Mutating a minibinder against a peptidyl-prolyl cis-trans isomerase

The starting design is an 83-residue helical minibinder that rests its second helix, its third helix and the loop between them on a peptidyl-prolyl cis-trans isomerase. All structures and effects here are computed predictions, and real binding may differ.

Target: MCCEILGYVRLNTTHGQINLELHCDITPKTCENFIILCKKGYYNGTQFHRSIRHFMIQGGDPTGKGTGGESAWTDAFEDEIRPNLHHEGRGVLSMANSGPATNKSQFFITYRSCKHLDGKHTIFGKNL

Starting design: QIFRLLPKPGQTEREREIVKEFNELYEKAVKKNPELAKYLLMIINLAQDDNGRLPGSDDDEEDFEEVVASIKKAFADIRAALQ

This is the structural model for those sequences.
Amino acid sequence: MCCEILGYVRLNTTHGQINLELHCDITPKTCENFIILCKKGYYNGTQFHRSIRHFMIQGGDPTGKGTGGESAWTDAFEDEIRPNLHHEGRGVLSMANSGPATNKSQFFITYRSCKHLDGKHTIFGKNL
Amino acid sequence: QIFRLLPKPGQTEREREIVKEFNELYEKAVKKNPELAKYLLMIINLAQDDNGRLPGSDDDEEDFEEVVASIKKAFADIRAALQ
């Protein structure tokens, strides 16, 4: 995975480009984390270690095992839940977590509506 | 004291089997390898709705099978890592 940051984030993968627009004004801490990690090359060479057709793809773990990753500040950080943002449709960019306030580096992009994730995962962008 | 998922009305047998396997693995992981316990939570929290239903269970058998297969694969990997 290779990133270019040109006002938006482009993930250059072995299977093509993923272009992301970040909600920087709505979820500023989460977006800052992602941008810092992209700029420092943290995601370079990482895999989408869980890919489930018609559900979502999940990545952002440098170990590739699903257990790794650190935030831009090392420690986990708080959720930025917004009542007007929903996991509706495909192309929602959101943070993976293991419970409240456990955000680090892992993220997912939806392939279908995942409304069960609303209020539990920080939505911080969209796939263009 | 150990977190457990409860079976819910309306779950299929396959979905209830996922709950049972999760609880078994989580109990072991929380004692042996907390990072694997966190990964188990990430898997289940992303997949289940509040009624314990998985994507595709009501509307697309192929999508459902893909989700179940992915969860089972991840559980097998975690089980192996806990040995």
């Amino acid at each position: 995975m290779c990133c270019e940051i040109l006002g938006y984030v482009r993930l250059n993968t072995t299977h093509g480009q993923i272009n992301l627009e970040l909600h920087c004004d709505i979820t500023p801490k989460t977006c800052e984390n992602f941008i810092i990690l992209c700029k420092k090359g943290y995601y370079n060479g990482t895999q989408f270690h869980r890919s489930i057709r018609h559900f979502m793809i999940q990545g952002g773990d440098p170990t590739g095992k699903g257990t790794g990753g650190e935030s831009a500040w090392t420690d986990a950080f708080e959720d930025e839940i917004r009542p007007n943002l929903h996991h509706e449709g495909r192309g929602v960019l959101s943070m993976a977590n293991s419970g409240p306030a456990t955000n680090k580096s892992q993220f997912f992009i939806t392939y279908r509506s995942c409304k069960h994730l609303d209020g539990k995962h920080t939505i911080f962008g969209k796939n263009l | 004291q150990i977190f457990r998922l409860l079976p819910k009305p309306g779950q299929t047998e396959r979905e209830r089997e996922i709950v049972k396997e999760f609880n078994e693995l989580y109990e072991k992981a929380v004692k042996k390898n907390p990072e694997l316990a966190k990964y188990l939570l990430m898997i289940i929290n992303l997949a289940q709705d509040d009624n314990g239903r998985l994507p595709g269970s009501d509307d697309d058998e192929e999508d459902f099978e893909e989700v179940v297969a992915s969860i089972k694969k991840a559980f097998a990997d975690i089980r192996a890592a806990l040995q």

On the binder's helix 2, Tyr39 and Ile43 lie against the target's Arg50, Met42 sits by its Ala96 and Asn97, and Leu46 meets its Met56, Phe108 and Leu117. Acidic residues in the loop and helix 3 pair with the target's Lys120, Arg112 and Arg53. Each variant is compared with the reference, the best design up to that point.

1. Q: What does Pro55→Ile do in the binder's loop? A: Predicted affinity is higher. Proline touches only the target's own Phe55, while isoleucine also reaches its Arg112 and His116. The wider hydrophobic coverage probably outweighs the binder's Val67 losing touch with the target's Phe55. This variant becomes the reference.

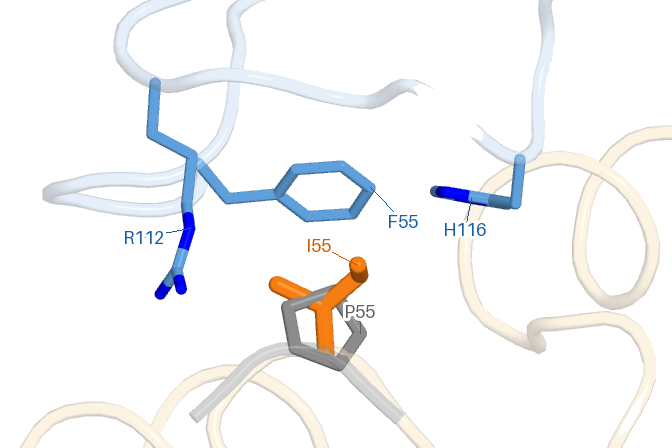
Pro55→Ile beside the target's Phe55, Arg112 and His116, with the old side chain gray, the new one orange and target residues blue. Only one of the repeated predictions is pictured each time, with dashes for its possible hydrogen bonds; the discussion ignores those that don't recur across predictions.

2. Q: How does Met42→Trp fare on helix 2? A: Predicted affinity is far lower, and no reliable complex emerges. Methionine lies against the target's Ala96, Asn97 and Gln106, a spot that may suit a slim, flexible chain better than a rigid double ring.

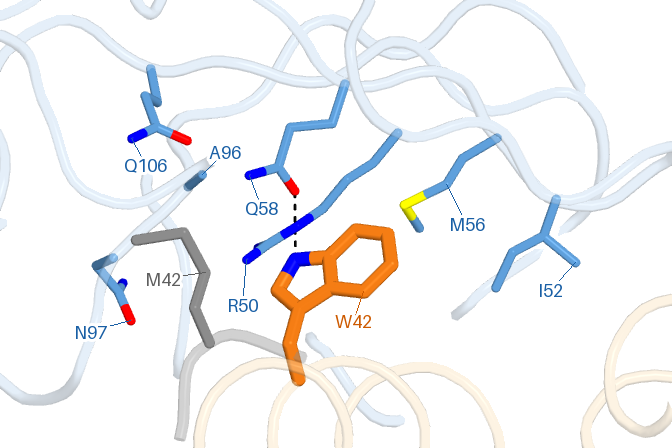
Met42→Trp with the target's Ala96, Asn97 and Gln106.

3. Q: What about Asn45→Val, Asp50→Glu and Glu62→Ser together? A: They leave predicted affinity much lower and the binder's placement uncertain. In the reference, Asn45 grazes the target's His116 and Leu117, while Asp50 and Glu62 form salt bridges with its Lys120 and Arg53. Lengthening one acid and removing the other could disturb both pairings, but no single mutation can be blamed.

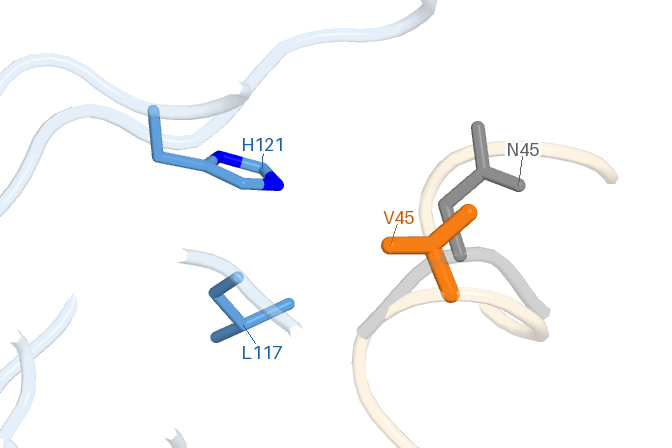
Asn45→Val near the target's Leu117 and His121.

4. Q: What comes of Ser70→Thr on helix 3? A: Predicted affinity is much lower. Threonine still touches the target's Ile52 but loses serine's hydrogen bond to its Arg50, perhaps because the added methyl turns the hydroxyl away. The binder's Lys38, Ile55 and Asp63 also give up contacts, suggesting a wider shift.

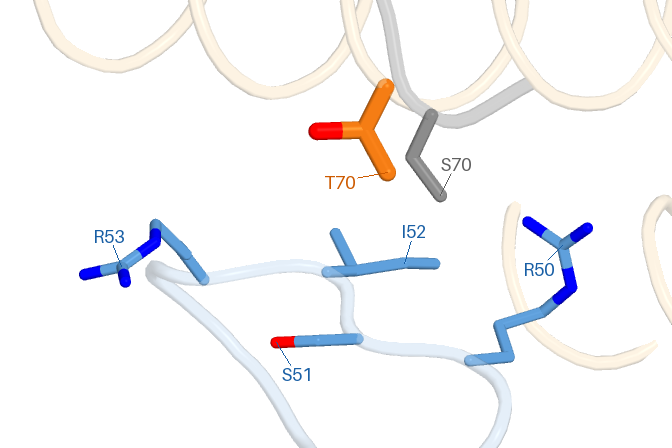
Ser70→Thr with the target's Arg50 and Ile52.

5. Q: How does Met42→Phe compare with the reference? A: It has lower predicted affinity. The ring keeps methionine's partners and adds the target's Ser98, and new backbone hydrogen bonds form to its Lys120 and His121. However, the binder's Tyr39, Ile55 and Asp63 lose interactions with the target's Arg50, Arg112 and His54, respectively. Accommodating the ring may cost the fit elsewhere.

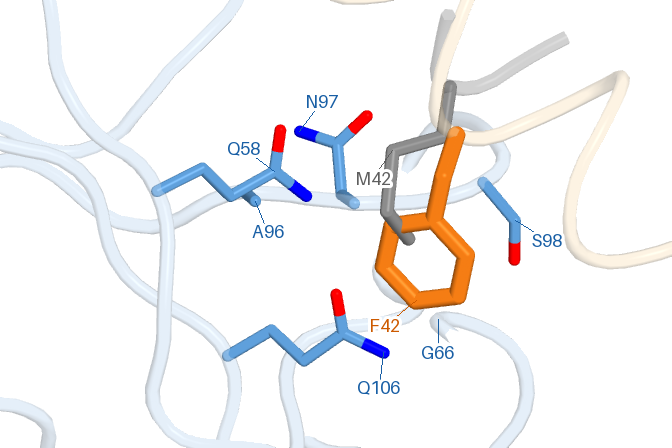
Met42→Phe among the target's Ala96, Asn97, Ser98 and Gln106.

6. Q: What follows from Glu35→Arg, Leu46→Ala and Asp63→Asn? A: Predicted affinity ends up far lower, with no dependable pose. In the reference, Glu35 touches the target's Thr67, Asp63 hydrogen-bonds to its His54, and Leu46 covers its Met56, Phe108 and Leu117. Exposing that hydrophobic patch is a plausible cause, though the charge changes could also matter.

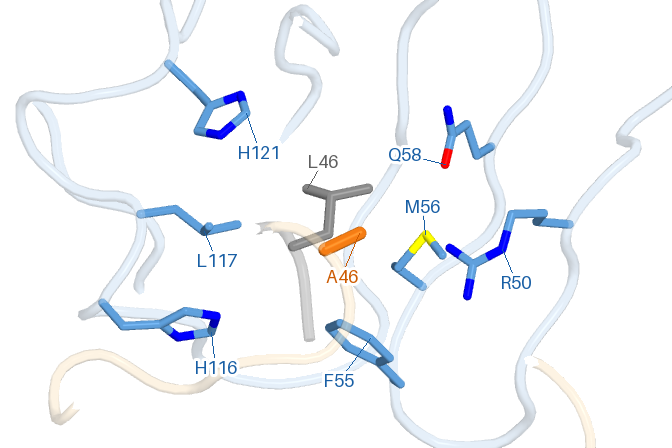
Leu46→Ala, laid onto the earlier design's pose, near the target's Met56, His116 and Leu117.

7. Q: How do Tyr39→Arg, Ile43→Leu and Ser70→Asp work in combination? A: The result is lower predicted affinity. Arg39 hydrogen-bonds to the backbone of the target's Lys65 but abandons tyrosine's contact with its Arg50. Leu43 still touches that arginine, and Asp70 forms a salt bridge with it in place of serine's hydrogen bond. The binder's Lys38 leaves the target's Ser98 and sits near its like-charged Lys104. The new polar bonds apparently fail to cover the losses.

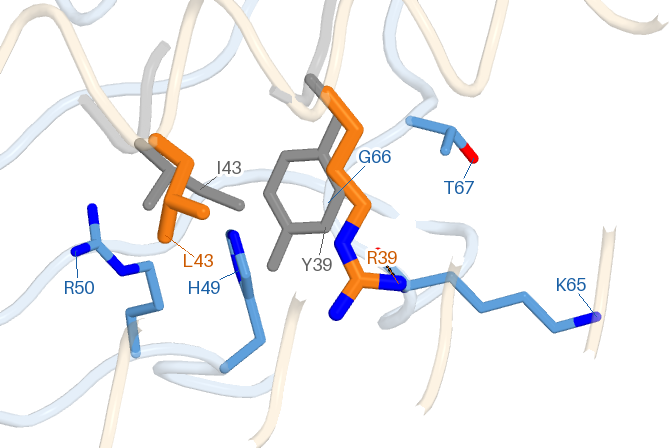
Tyr39→Arg and Ile43→Leu with the target's Arg50, Lys65, Gly66 and Thr67.

8. Q: What happens with Leu46→Val, Asp49→Tyr and Asp63→Ser? A: Predicted affinity is far lower, and the docking becomes uncertain. Valine may be too short for Leu46's hydrophobic patch, tyrosine may crowd the target's His116 where Asp49 rests, and serine may not reach its His54 as Asp63 does. These possibilities cannot be separated here.

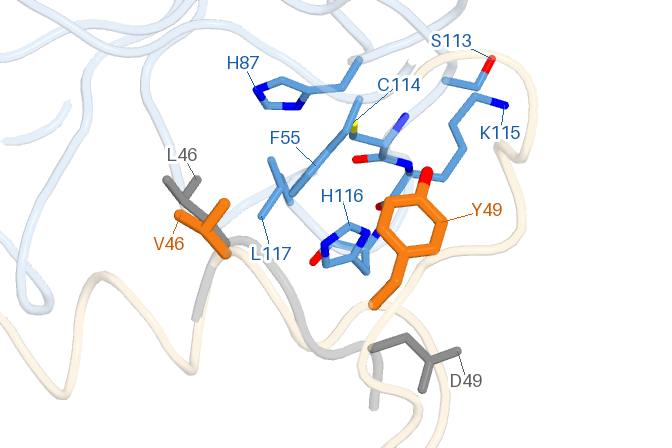
Leu46→Val and Asp49→Tyr, laid onto the earlier design's pose, near the target's Phe55, His116 and Leu117.

9. Q: What is the effect of Met42→Lys? A: Much lower predicted affinity, without a trustworthy pose. Lysine resembles methionine in length and flexibility, but it would bring a charge against the target's Ala96, Asn97 and Gln106, none of which can neutralize it. Shape alone seems insufficient here.

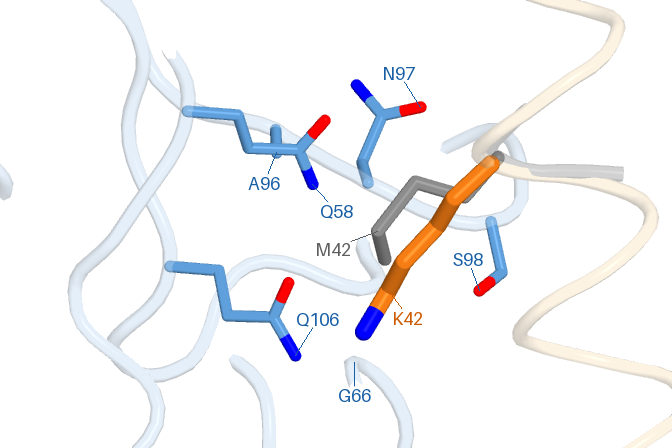
Met42→Lys beside the target's Ala96, Asn97 and Gln106.

10. Q: What does Ile43→Leu do by itself? A: Predicted affinity comes out lower. Both side chains touch the target's Arg50, but with leucine the binder's Tyr39 no longer does. Moving the branch point one carbon outward may unsettle how these helix neighbors share the arginine.

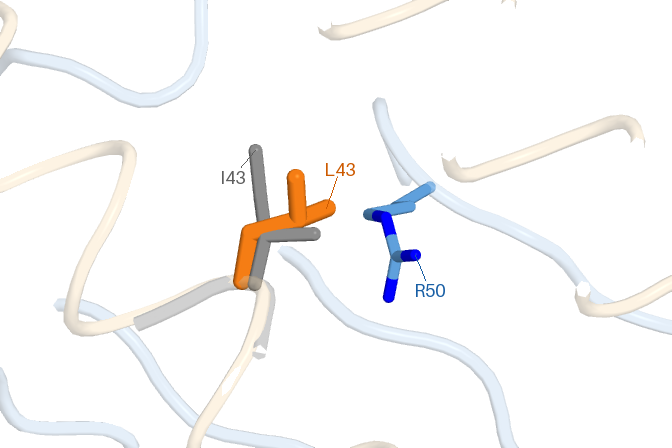
Ile43→Leu against the target's Arg50.

11. Q: Where do Met42→Asn, Val67→Glu and Ile71→Arg lead? A: To far lower predicted affinity and no convincing complex. Asparagine is shorter and more polar than methionine, so it may fill the site by the target's Ala96 poorly. Val67 and Ile71 only brush the target, but charges there could disturb the binder's own helix packing. Any of the three may contribute.

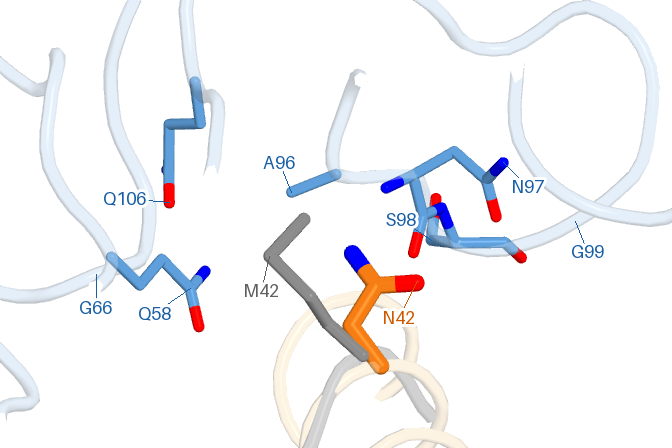
Met42→Asn, laid onto the earlier design's pose, near the target's Ala96, Asn97 and Gln106.

12. Q: And Tyr39→Arg on its own? A: Predicted affinity is much lower. Arginine again bonds to the backbone of the target's Lys65 and leaves its Arg50, possibly repelled by the like charge. The binder's Ser70 also loses its hydrogen bond to Arg50. The milder loss in variant 7 hints that Asp70's salt bridge compensates, although Leu43 is present there too.

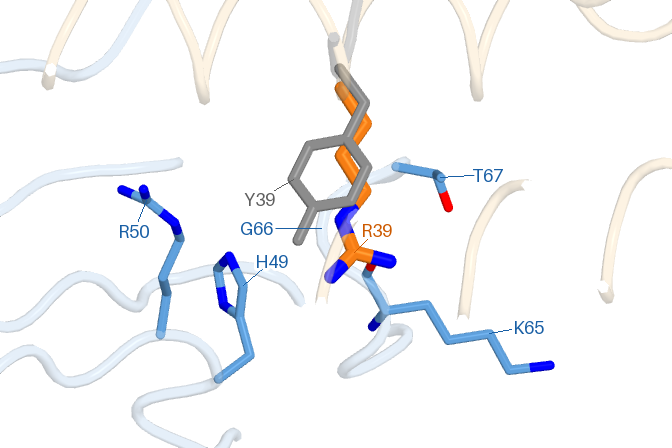
Tyr39→Arg with the target's Arg50, Lys65, Gly66 and Thr67.

13. Q: What does Leu46→Gly change? A: It makes predicted affinity far lower and leaves the pose unresolved. Glycine offers no side chain to the target's Met56, Phe108 and Leu117, and it tends to loosen helices. Either effect could explain the loss, and the first would also fit variants 6 and 8.

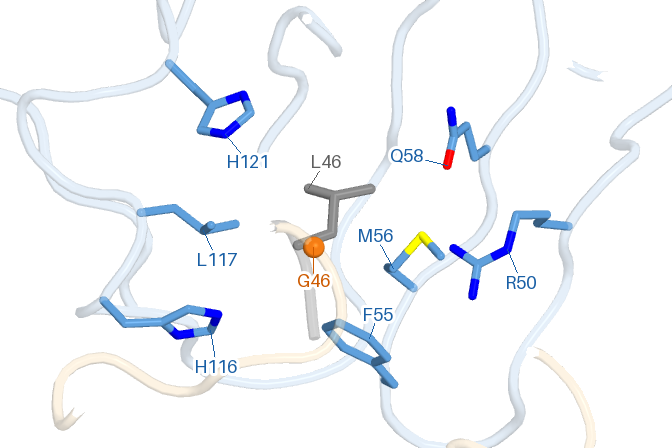
Leu46→Gly, laid onto the earlier design's pose, near the target's Met56, His116 and Leu117.

14. Q: How does Ile43→Val perform? A: Predicted affinity is essentially unchanged, so the reference stands. Valine keeps the contact with the target's Arg50 and, unlike leucine, branches at the beta carbon as isoleucine does. The binder's Glu66 loses its salt bridge to the target's Arg53 at no evident cost.

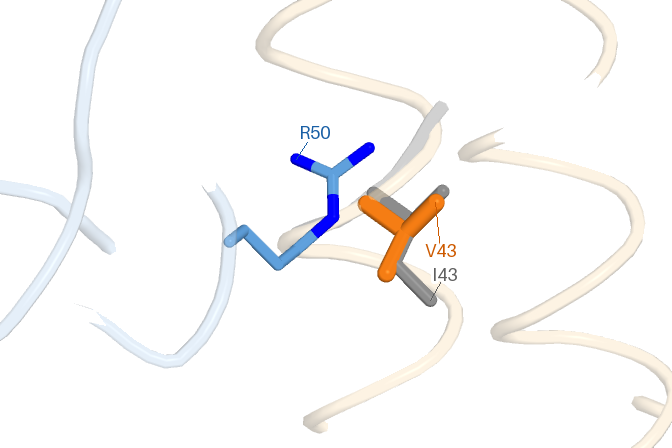
Ile43→Val against the target's Arg50.

15. Q: What about Ile43→Gln? A: Here predicted affinity is far lower, and the binder has no well-defined placement. Glutamine could in principle hydrogen-bond to the target's Arg50, but the position seems to need isoleucine's compact nonpolar shape against that side chain.

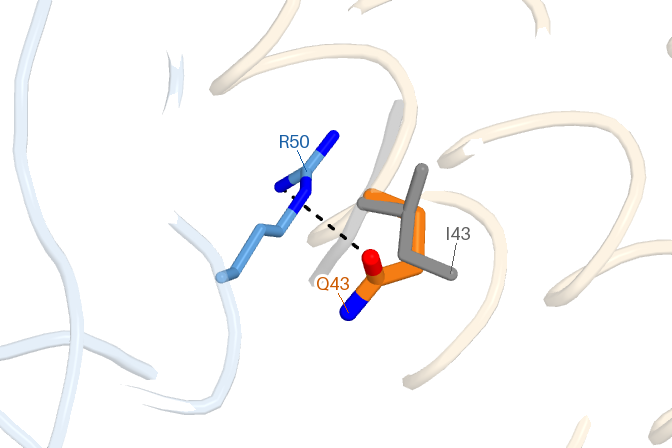
Ile43→Gln next to the target's Arg50.

16. Q: What does Ile55→Phe do in the loop? A: It gives higher predicted affinity and becomes the reference. The ring keeps isoleucine's contacts with the target's Phe55, Arg112 and His116 and extends to its Cys114. A broad aromatic face probably suits these flat side chains. Elsewhere, the binder's Leu36 meets the target's Thr67, and its Lys38 approaches the target's like-charged Lys104.

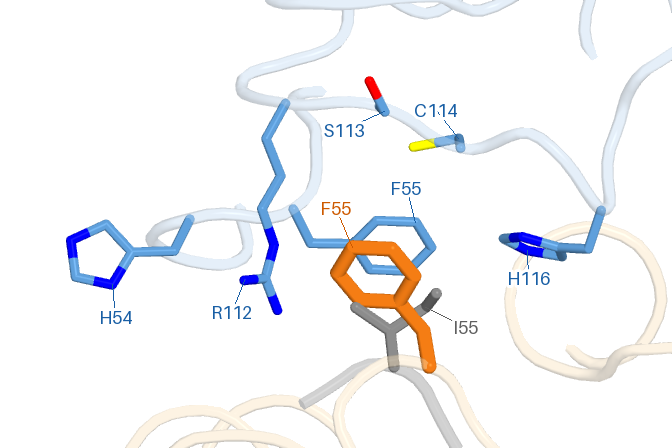
Ile55→Phe among the target's Phe55, Arg112, Cys114 and His116.

17. Q: How do Asn33→Gly, Lys38→Arg and Glu66→Ala fare together? A: Predicted affinity is higher, and all three carry forward. Arg38 remains near the target's Lys104 but adds hydrogen bonds to the backbone of its Thr67 and Gly68. Ala66 still touches the target's Arg53 without the salt bridge, and position 33 has no lasting contact before or after. The binder's Asn45 gains a hydrogen bond to the target's Asn97, while its Leu36 leaves the target's Thr67. The new bonds may explain the gain, but no mutation is isolated.

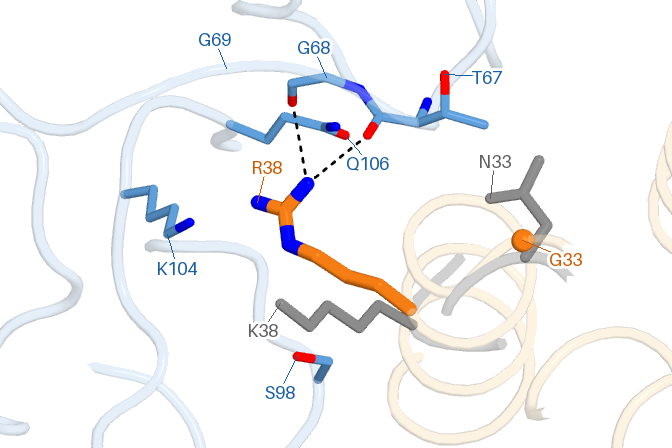
Lys38→Arg and Asn33→Gly, with the target's Thr67, Gly68 and Lys104.

18. Q: What does the binder's Phe55→Leu bring? A: Lower predicted affinity. Leucine keeps the target's Phe55 and His116 and picks up its Ile52, but lets go of its Arg112 and Cys114. Despite some new contacts nearby, the binder's Asp50 and Asp63 lose salt bridges to the target's Lys120 and Arg53. The smaller side chain seems to seat the loop less well.

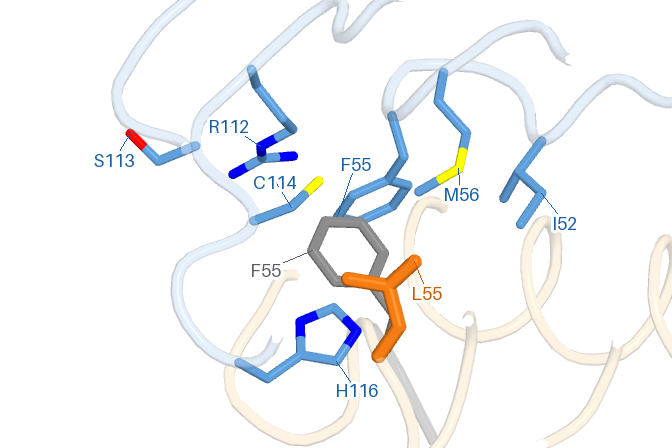
Phe55→Leu with the target's Ile52, Phe55, Arg112, Cys114 and His116.

The best design overall is variant 17, which differs from the start by Asn33→Gly, Lys38→Arg, Pro55→Phe and Glu66→Ala. Its predicted affinity is far higher than the starting design's, and its interface is modelled with confidence.

Final design: QIFRLLPKPGQTEREREIVKEFNELYEKAVKKGPELARYLLMIINLAQDDNGRLFGSDDDEEDFEAVVASIKKAFADIRAALQ

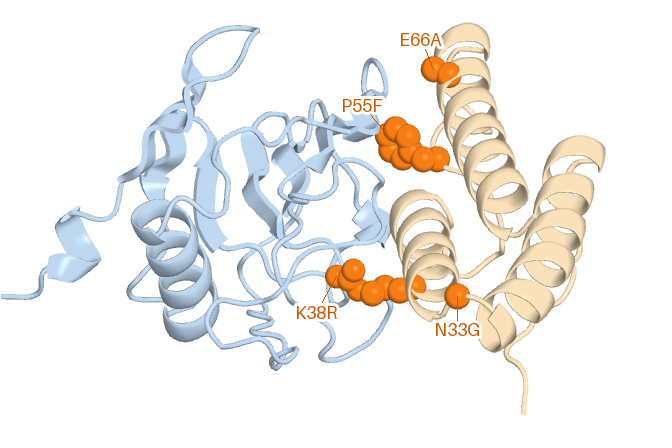
The whole final complex, with the target pale blue, the binder pale orange and side chains that differ from the start as orange spheres.

So what does this target want? On the binder's helix 2, the predictions favor a slim, uncharged methionine at 42 and leucine at 46 over the target's Met56, Phe108 and Leu117. Around the target's Arg50, they favor the binder's Tyr39, a beta-branched isoleucine or valine at 43, and a hydrogen-bonding serine at 70. At loop position 55, phenylalanine does best, spanning the target's Phe55, Arg112, Cys114 and His116.

With less certainty, they support the binder's Arg38 against the backbone of the target's Thr67 and Gly68, and acids at binder positions 50, 59, 62 and 63 facing the target's basic residues. The acid at 66 appears dispensable. The predictions argue against rings or charge at 42, shortening 46, arginine at 39, leucine or glutamine at 43, and threonine at 70. They favor added contacts that leave the rest of the interface largely in place.